Mutating a nanobody against a Rhodobacterales sulfurtransferase

A helical threonine, flanked by an isoleucine and an aspartate, lay amid the loops that a nanobody was modelled to contact on a sulfurtransferase from Rhodobacterales. Every structure and binding effect described here, however credible, was computed rather than measured.

Target: MFNLKALFGTGLDAADAIEKHRNGTITVVDVRDLTEVRTSGLARGALHIPLSSLQKKADPKNPEFITDLHANACIALYCASGARSMAGKRILKKLGYQNVHNIGGLDHWRRAGGVVEAI

Starting nanobody: QVQLVETGGGLVQAGGSLRLSCATSGFTISGSGSGWYRQAPGKERELVASINRYGRTYYADSVKGRFTISRDNAKNTISLEMNSLKPDDTAVYYCNISKSGVGATTNWGQGTQVTVSS

The two are predicted to dock like this:
């Protein structure tokens, strides 16, 4: 039986991300489209960076670079169900990020007790 | 509108110290990530130091132990204390601030020159 933690990396899941977010030791990134975020809300404190923009906004050489995503940041990605956050993890790994975790979908965040805020 | 203004640059002898300051307006820096970058002639812009919204800091290996980034939310400023300066630290230094939330973006200052002479 597959363990989603084992499939998606170092074993960090949504519950772990919520705890680390509360402590300020992880950056949570929502890679969904803007329309989805407007419909569902955003995980409290997350950076909203659609997957299509992730490479440029995570590249420190790009003028649009978001500094919370510096190369040594611990990053947790989520999307609607996990597929786009898996793709996002691959993008960040190629850019040299070492500590990147796919925590699945917004539903995983919510079920683990994470706050979702309307926008 | 968001504006960032760097001050504190100048000419200093090797081994000396400088304190750079980044005044921000049109934006509250609490809850934002911030950083200092530098670019020497003919080189790519590089991250020197950053501080996230929770106060966690990162430093490039070349400046570790010599530079300190700090943030004063009440004064809406970001600072870089630079000690034990070397000629290799000569560059234009830029601050930036990243907005969190929906459609995360970043803003850059115009830069301030730091020149370290032997």
């Amino acid at each position: 039986m597959f363990n989603l933690k084992a499939l998606f990396g170092t074993g960090l899941d949504a519950a772990d991300a919520i705890e680390k977010h509360r402590n300020g030791t992880i950056t949570v990134v929502d890679v969904r489209d803007l329309t989805e975020v407007r419909t569902s809300g955003l995980a409290r404190g997350a950076l909203h960076i659609p997957l299509s923009s992730l490479q440029k906004k995570a590249d420190p050489k790009n003028p649009e670079f978001i500094t919370d995503l510096h190369a040594n940041a611990c990053i947790a990605l989520y999307c609607a169900s996990g597929a786009r956050s898996m793709a996002g993890k691959r993008i960040l790994k190629k850019l040299g990020y070492q500590n990147v975790h796919n925590i699945g979908g917004l539903d995983h965040w919510r079920r683990a007790g994470g706050v979702v805020e309307a926008i | 509108q968001v504006q960032l203004v760097e001050t504190g640059g100048g000419l200093v002898q090797a081994g000396g110290s400088l304190r750079l300051s980044c005044a921000t307006s049109g934006f509250t820096i609490s809850g934002s990530g911030s950083g200092w970058y530098r670019q020497a002639p003919g080189k790519e812009r590089e991250l020197v130091a950053s501080i996230n919204r929770y106060g966690r800091t990162y430093y490039a290996d070349s400046v570790k132990g010599r530079f300190t980034i700090s943030r004063d939310n009440a004064k809406n400023t970001i600072s870089l204390e630079m000690n034990s300066l070397k000629p290799d630290d000569t560059a234009v230094y830029y601050c930036n601030i990243s907005k969190s939330g929906v459609g995360a973006t970043t803003n850059w200052g115009q830069g301030t020159q730091v020149t370290v002479s032997s």

Numbering runs sequentially along each chain, not by an antibody scheme. Residues are the nanobody's unless assigned to the target. Each round was compared with the working design, the best so far.

1. Ser50Asp/Tyr54Ala/Asn96Gly/Ser100Asp was predicted to be strongly deleterious, and no reliable complex emerged. Tyr54 in CDR2 had rested on target Gly24, while the other three residues only grazed the surface. Losing the ring or adding negative charge to face target Asp68 may have contributed.

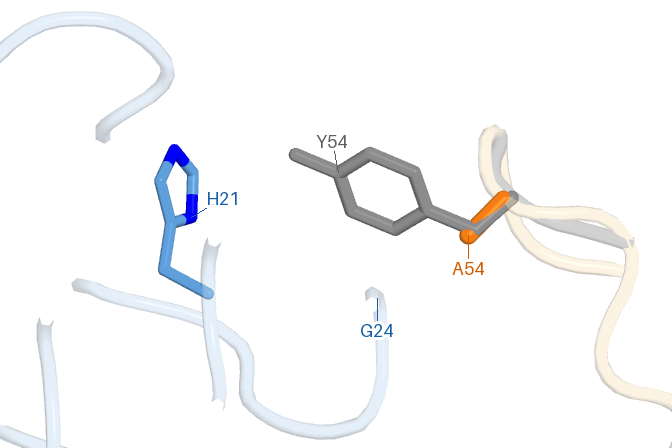
Tyr54Ala on the earlier pose near target His21 and Gly24, with the old side chain gray, the new orange and target residues blue. Throughout, dashed lines are the polar contacts of just the one model drawn; the text follows the consensus of the predictions, so the two can differ.

2. Tyr54Glu/Arg56Gly/Lys99Thr/Thr105Ser was expected to hurt. Packing on target Gly24 and Thr25 gave way to glancing contacts, and Arg53 lost its hydrogen bond to the target Gly45 backbone. The CDR3 mutations altered little, which suggested that CDR2 had lost its footing.

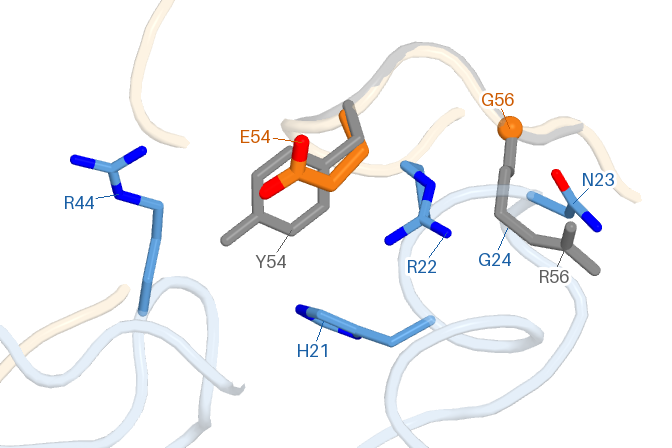
Tyr54Glu/Arg56Gly near target His21, Arg22 and Gly24, with the old binder laid onto the new pose.

3. Gly33Ala/Ser100Leu was computed to be favorable and became the working design. In CDR1, Ala33 packed on target Thr67 and Asp68, where glycine had offered backbone hydrogen bonds. In CDR3, Leu100 covered target Leu47 and Asp68, whereas serine had only brushed that leucine. Greater nonpolar burial was a plausible cause.

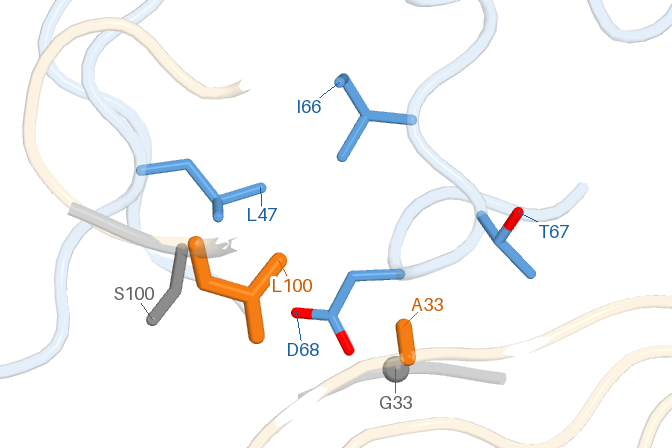
Gly33Ala/Ser100Leu with target Leu47, Thr67 and Asp68.

4. Ala33Leu/Ser34Leu/Arg53His/Tyr54Arg was much less likely to bind, by the model, which found no dependable pose. Ala33 already lay against target Thr67 and Asp68, so leucines here may have crowded the helix. Histidine was also a poor substitute for the salt bridge then joining Arg53 to target Asp68.

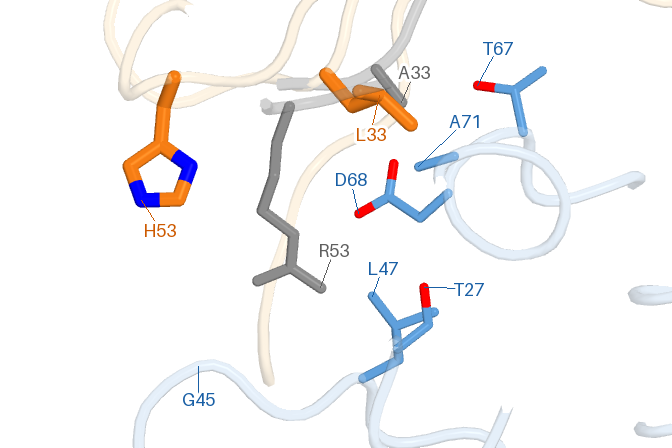
Ala33Leu/Arg53His with target Gly45, Thr67 and Asp68.

5. Ala33Gly/Ser34Gly/Tyr54Asn/Leu100Ser was computed to be unfavorable. Gly34 gained a backbone hydrogen bond to target Thr67, and Asn54 still lay on target Gly24, but the packing from round 3 faded. That reversal supported the value of Ala33 and Leu100 without separating them.

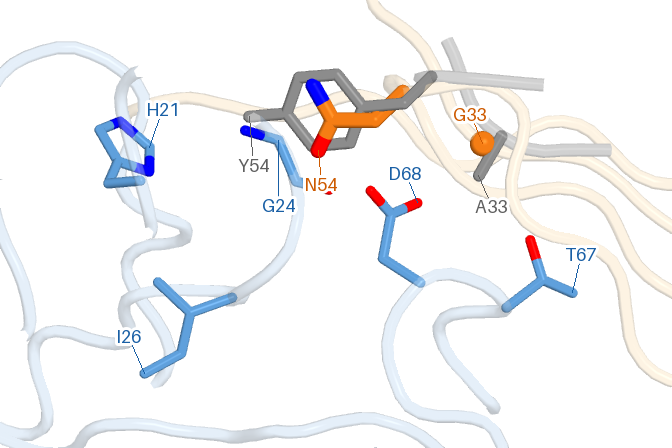
Ala33Gly/Tyr54Asn with target Gly24, Thr67 and Asp68.

6. Thr28Ser/Gly35Asn/Arg53Leu/Ser98Asn was predicted to be highly beneficial and was carried forward. Asn35 in CDR1 packed against and hydrogen-bonded to target Thr67, which glycine had scarcely reached. Like serine before it, Asn98 in CDR3 engaged target Ile66 and Thr67, but it also bonded to target Asp68. Amides, both donors and acceptors, suit a threonine hydroxyl and perhaps outweighed the loss of Arg53's polar contacts. Position 28 stayed off the interface.

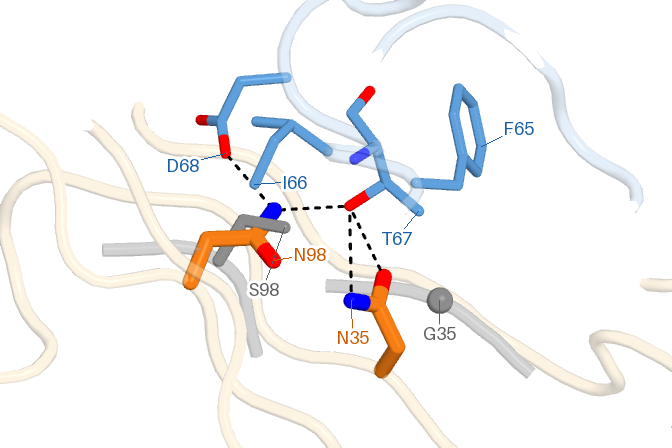
Ser98Asn/Gly35Asn with target Ile66, Thr67 and Asp68.

7. Asn35Lys/Tyr54Glu/Thr105Asp/Thr106Ser was expected to hurt greatly, leaving no credible pose. Lysine, long and charged, probably could not reproduce the fit of Asn35 against target Thr67. The residues packing on target Gly24 and Glu64 also changed, so the cause remained uncertain.

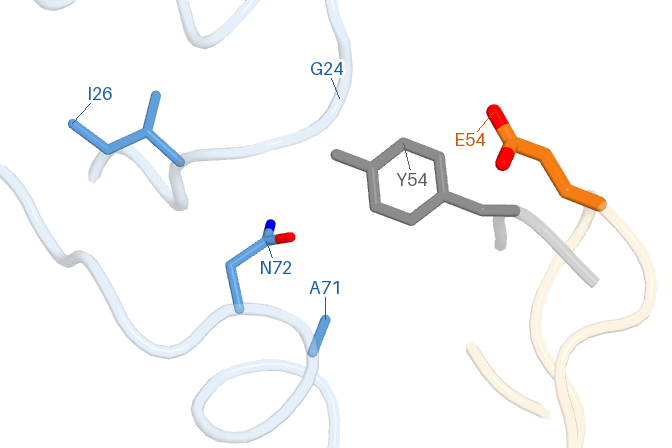
Tyr54Glu on the earlier pose near target Gly24, Ala71 and Asn72.

8. With Gly103Arg/Thr105Asn, binding became far less likely, by the model, and the pose could not be resolved. Gly103 had hydrogen-bonded through its backbone to target His48, whereas Thr105 merely skimmed target Lys57 and Ile66. The CDR3 loop may have needed glycine's small size or backbone freedom.

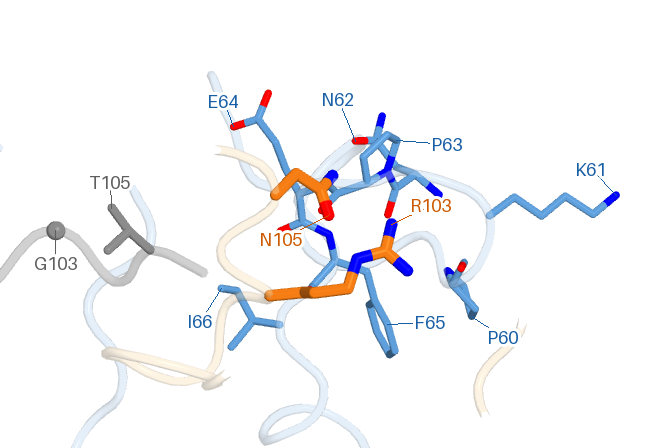
Gly103Arg/Thr105Asn on the earlier pose beside target residues Pro60 to Ile66.

9. Gly31Asn/Asn52Thr/Leu53Arg/Ala104Ile was predicted to be beneficial and became the working design. Ile104 gave up alanine's backbone pairing with target His48 but packed on target Leu47 and Ile66, a natural setting for a branched hydrocarbon. The restored Arg53 again bonded to the target Gly45 backbone. Either gain might have offset the loosened contact of position 52 with target Ala71; Asn31 made no steady contact.

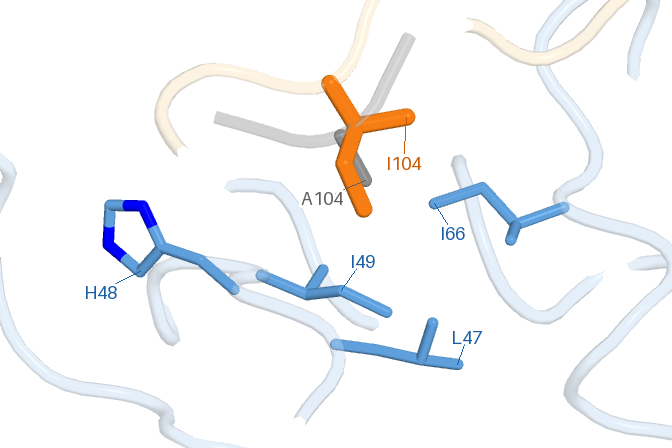
Ala104Ile with target Leu47, His48, Ile49 and Ile66.

10. Gly103Ser/Thr106Glu was computed to be very unfavorable and yielded no trustworthy complex. Thr106 had packed on target Glu64, so glutamate risked charge repulsion. Even serine might have disturbed the approach of position 103 to target His48, although neither mutation was tested alone.

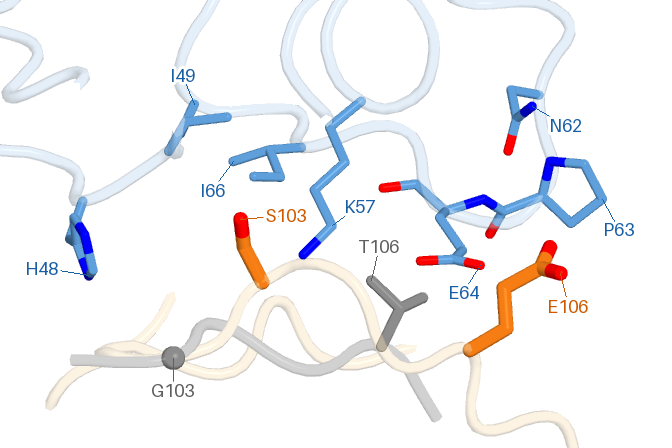
Thr106Glu/Gly103Ser on the earlier pose near target His48, Lys57 and Glu64.

11. Thr52Asn/Tyr54Ser/Arg56Val/Ile104Val was predicted to be neutral and was not retained. Val104 kept the packing on target Leu47 and Ile66, added target Ile49 and recovered backbone pairing with target His48. Val56 forfeited arginine's hydrogen bonds to target Gly24, Ala71 and Asn72. Gains in CDR3 may have balanced losses in CDR2.

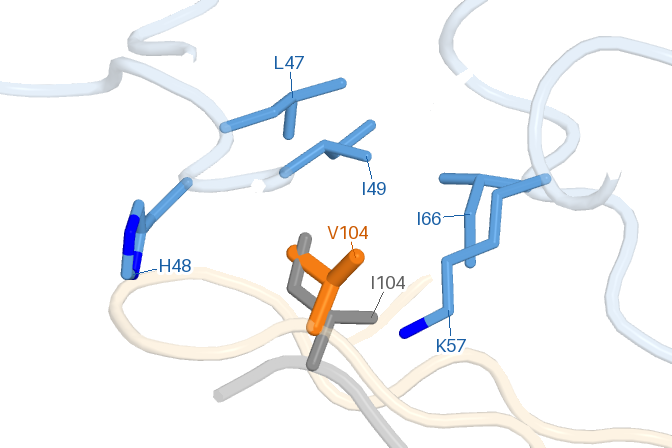
Ile104Val with target Leu47, His48, Ile49 and Ile66.

12. Ile29Val/Ser30Arg/Asn35Gly/Ile104Ala was expected to hurt substantially. Gly35 lost the hydrogen bond and packing at target Thr67, while Ala104 regained pairing with target His48 but left target Leu47 and Ile66 uncovered. Positions 29 and 30 made no steady contact, so the two truncations were the likelier cause.

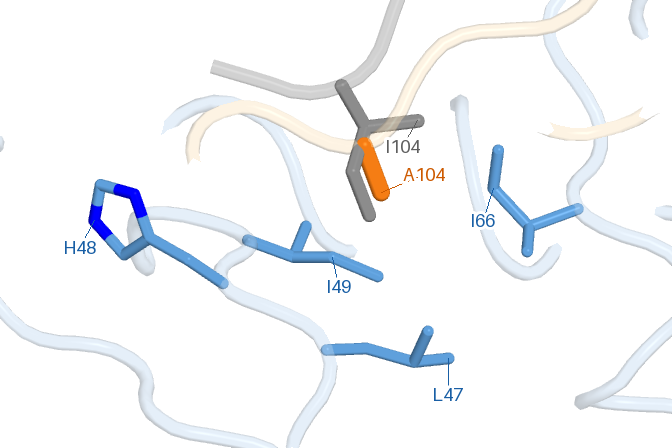
Ile104Ala with target Leu47, His48, Ile49 and Ile66.

13. Thr52Lys/Arg53Tyr was predicted to be markedly deleterious. Tyr53 packed on target Arg44 and Gly45 without arginine's hydrogen bond, and Lys52, like threonine, hardly met target Asp68 and Ala71. These contacts did not explain so large an effect, since Leu53 had also lacked that bond in round 6.

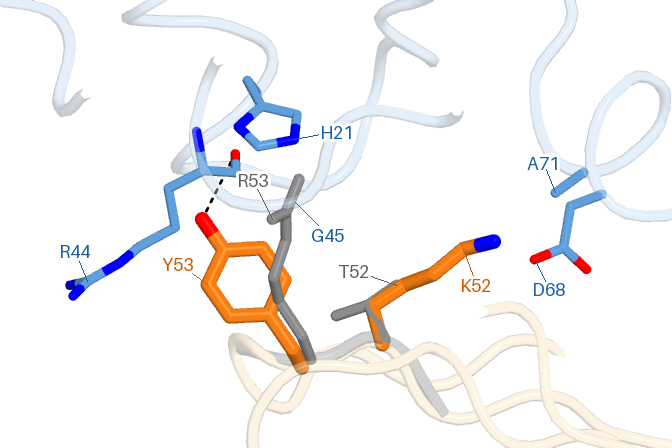
Arg53Tyr/Thr52Lys near target Arg44, Gly45 and Asp68, with the old binder laid onto the new pose.

14. Asn98Glu/Gly101Arg left the nanobody much less likely to bind, by the model. Glu98 still bonded to target Thr67 but, lacking an amide donor, lost the target Phe65 backbone. Arg101 found no steady partner. Hydrogen bonds from Ile104 to target Lys57 and from framework Trp108 to target Pro63 also disappeared, suggesting a displaced CDR3.

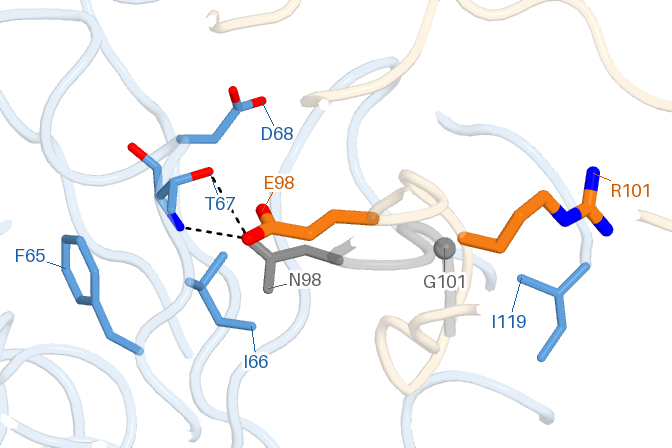
Asn98Glu/Gly101Arg with target Phe65, Thr67, Asp68 and Ile119.

15. Arg56Phe/Leu100Tyr/Gly101Ser/Thr106Ser was computed to be unfavorable. Tyr100 stayed on target Leu47 and added a hydrogen bond to target Asp68, and Ser106 gained one to the target Pro63 backbone. Phe56, however, only packed on target Gly24. As in round 11, losing arginine's hydrogen bonds may have carried a cost.

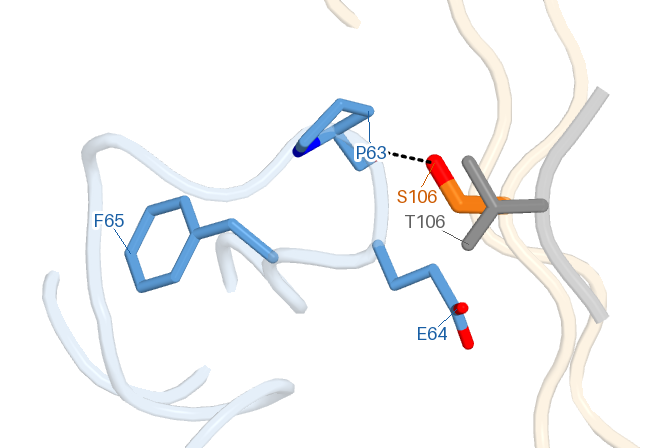
Thr106Ser with target Pro63, Glu64 and Phe65.

16. Asn35Tyr/Arg53Thr/Asn98Leu/Ile104Trp was predicted to be severely deleterious, with no convincing pose. Both amides serving target Thr67 were removed, as was the arginine reaching target Gly45. Tryptophan may also have been too bulky for the space beside target Leu47 and Ile66.

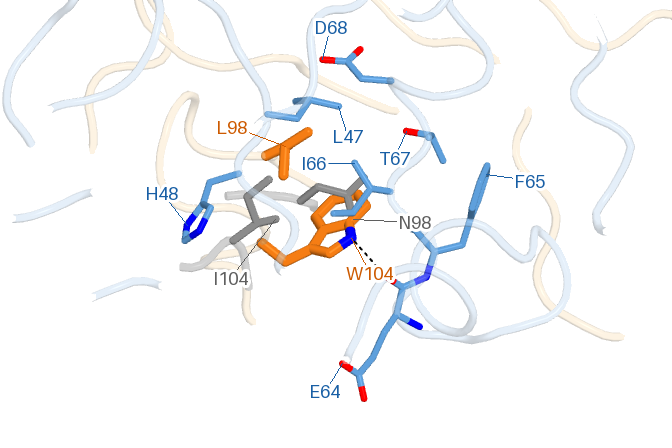
Ile104Trp/Asn98Leu with target Leu47, Ile66 and Thr67.

The best design came from round 9 and accumulated the mutations of rounds 3, 6 and 9. It had a confidently modelled interface and was predicted to be far more likely to bind than the starting nanobody.

Final nanobody: QVQLVETGGGLVQAGGSLRLSCATSGFSISNSASNWYRQAPGKERELVASITRYGRTYYADSVKGRFTISRDNAKNTISLEMNSLKPDDTAVYYCNINKLGVGITTNWGQGTQVTVSS

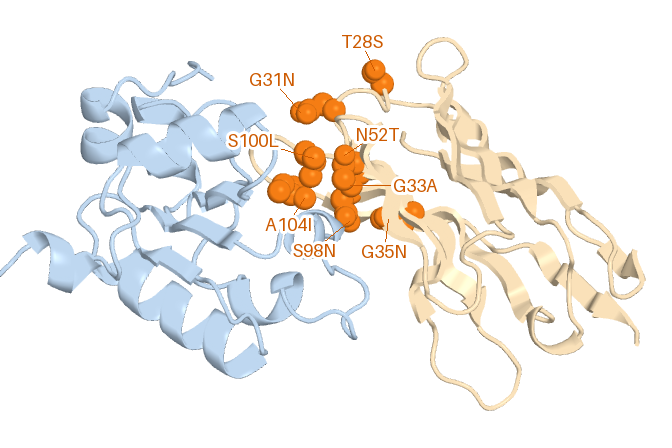
The final complex, with the target pale blue, the nanobody pale orange and side chains differing from the start as orange spheres.

For this target, the predictions favored compact polar groups around its Thr67, supplied by Asn35 and Asn98, with Ala33 small enough to fit nearby. They favored aliphatic cover alongside: Leu100 on target Leu47, isoleucine or possibly valine at 104 on target Leu47 and Ile66, and the unchanged Val102 on target Leu34, Val37 and Ile119. Gly103 maintained a backbone bond to target His48, while Arg56 and, less essentially, Arg53 supplied donors to the target backbone.

The predictions disfavored combinations that placed bulk at 33, 35 or 104, acids at 98, 100 or 106, or a side chain at 103. Because mutations always came in groups, each of these preferences remained an inference.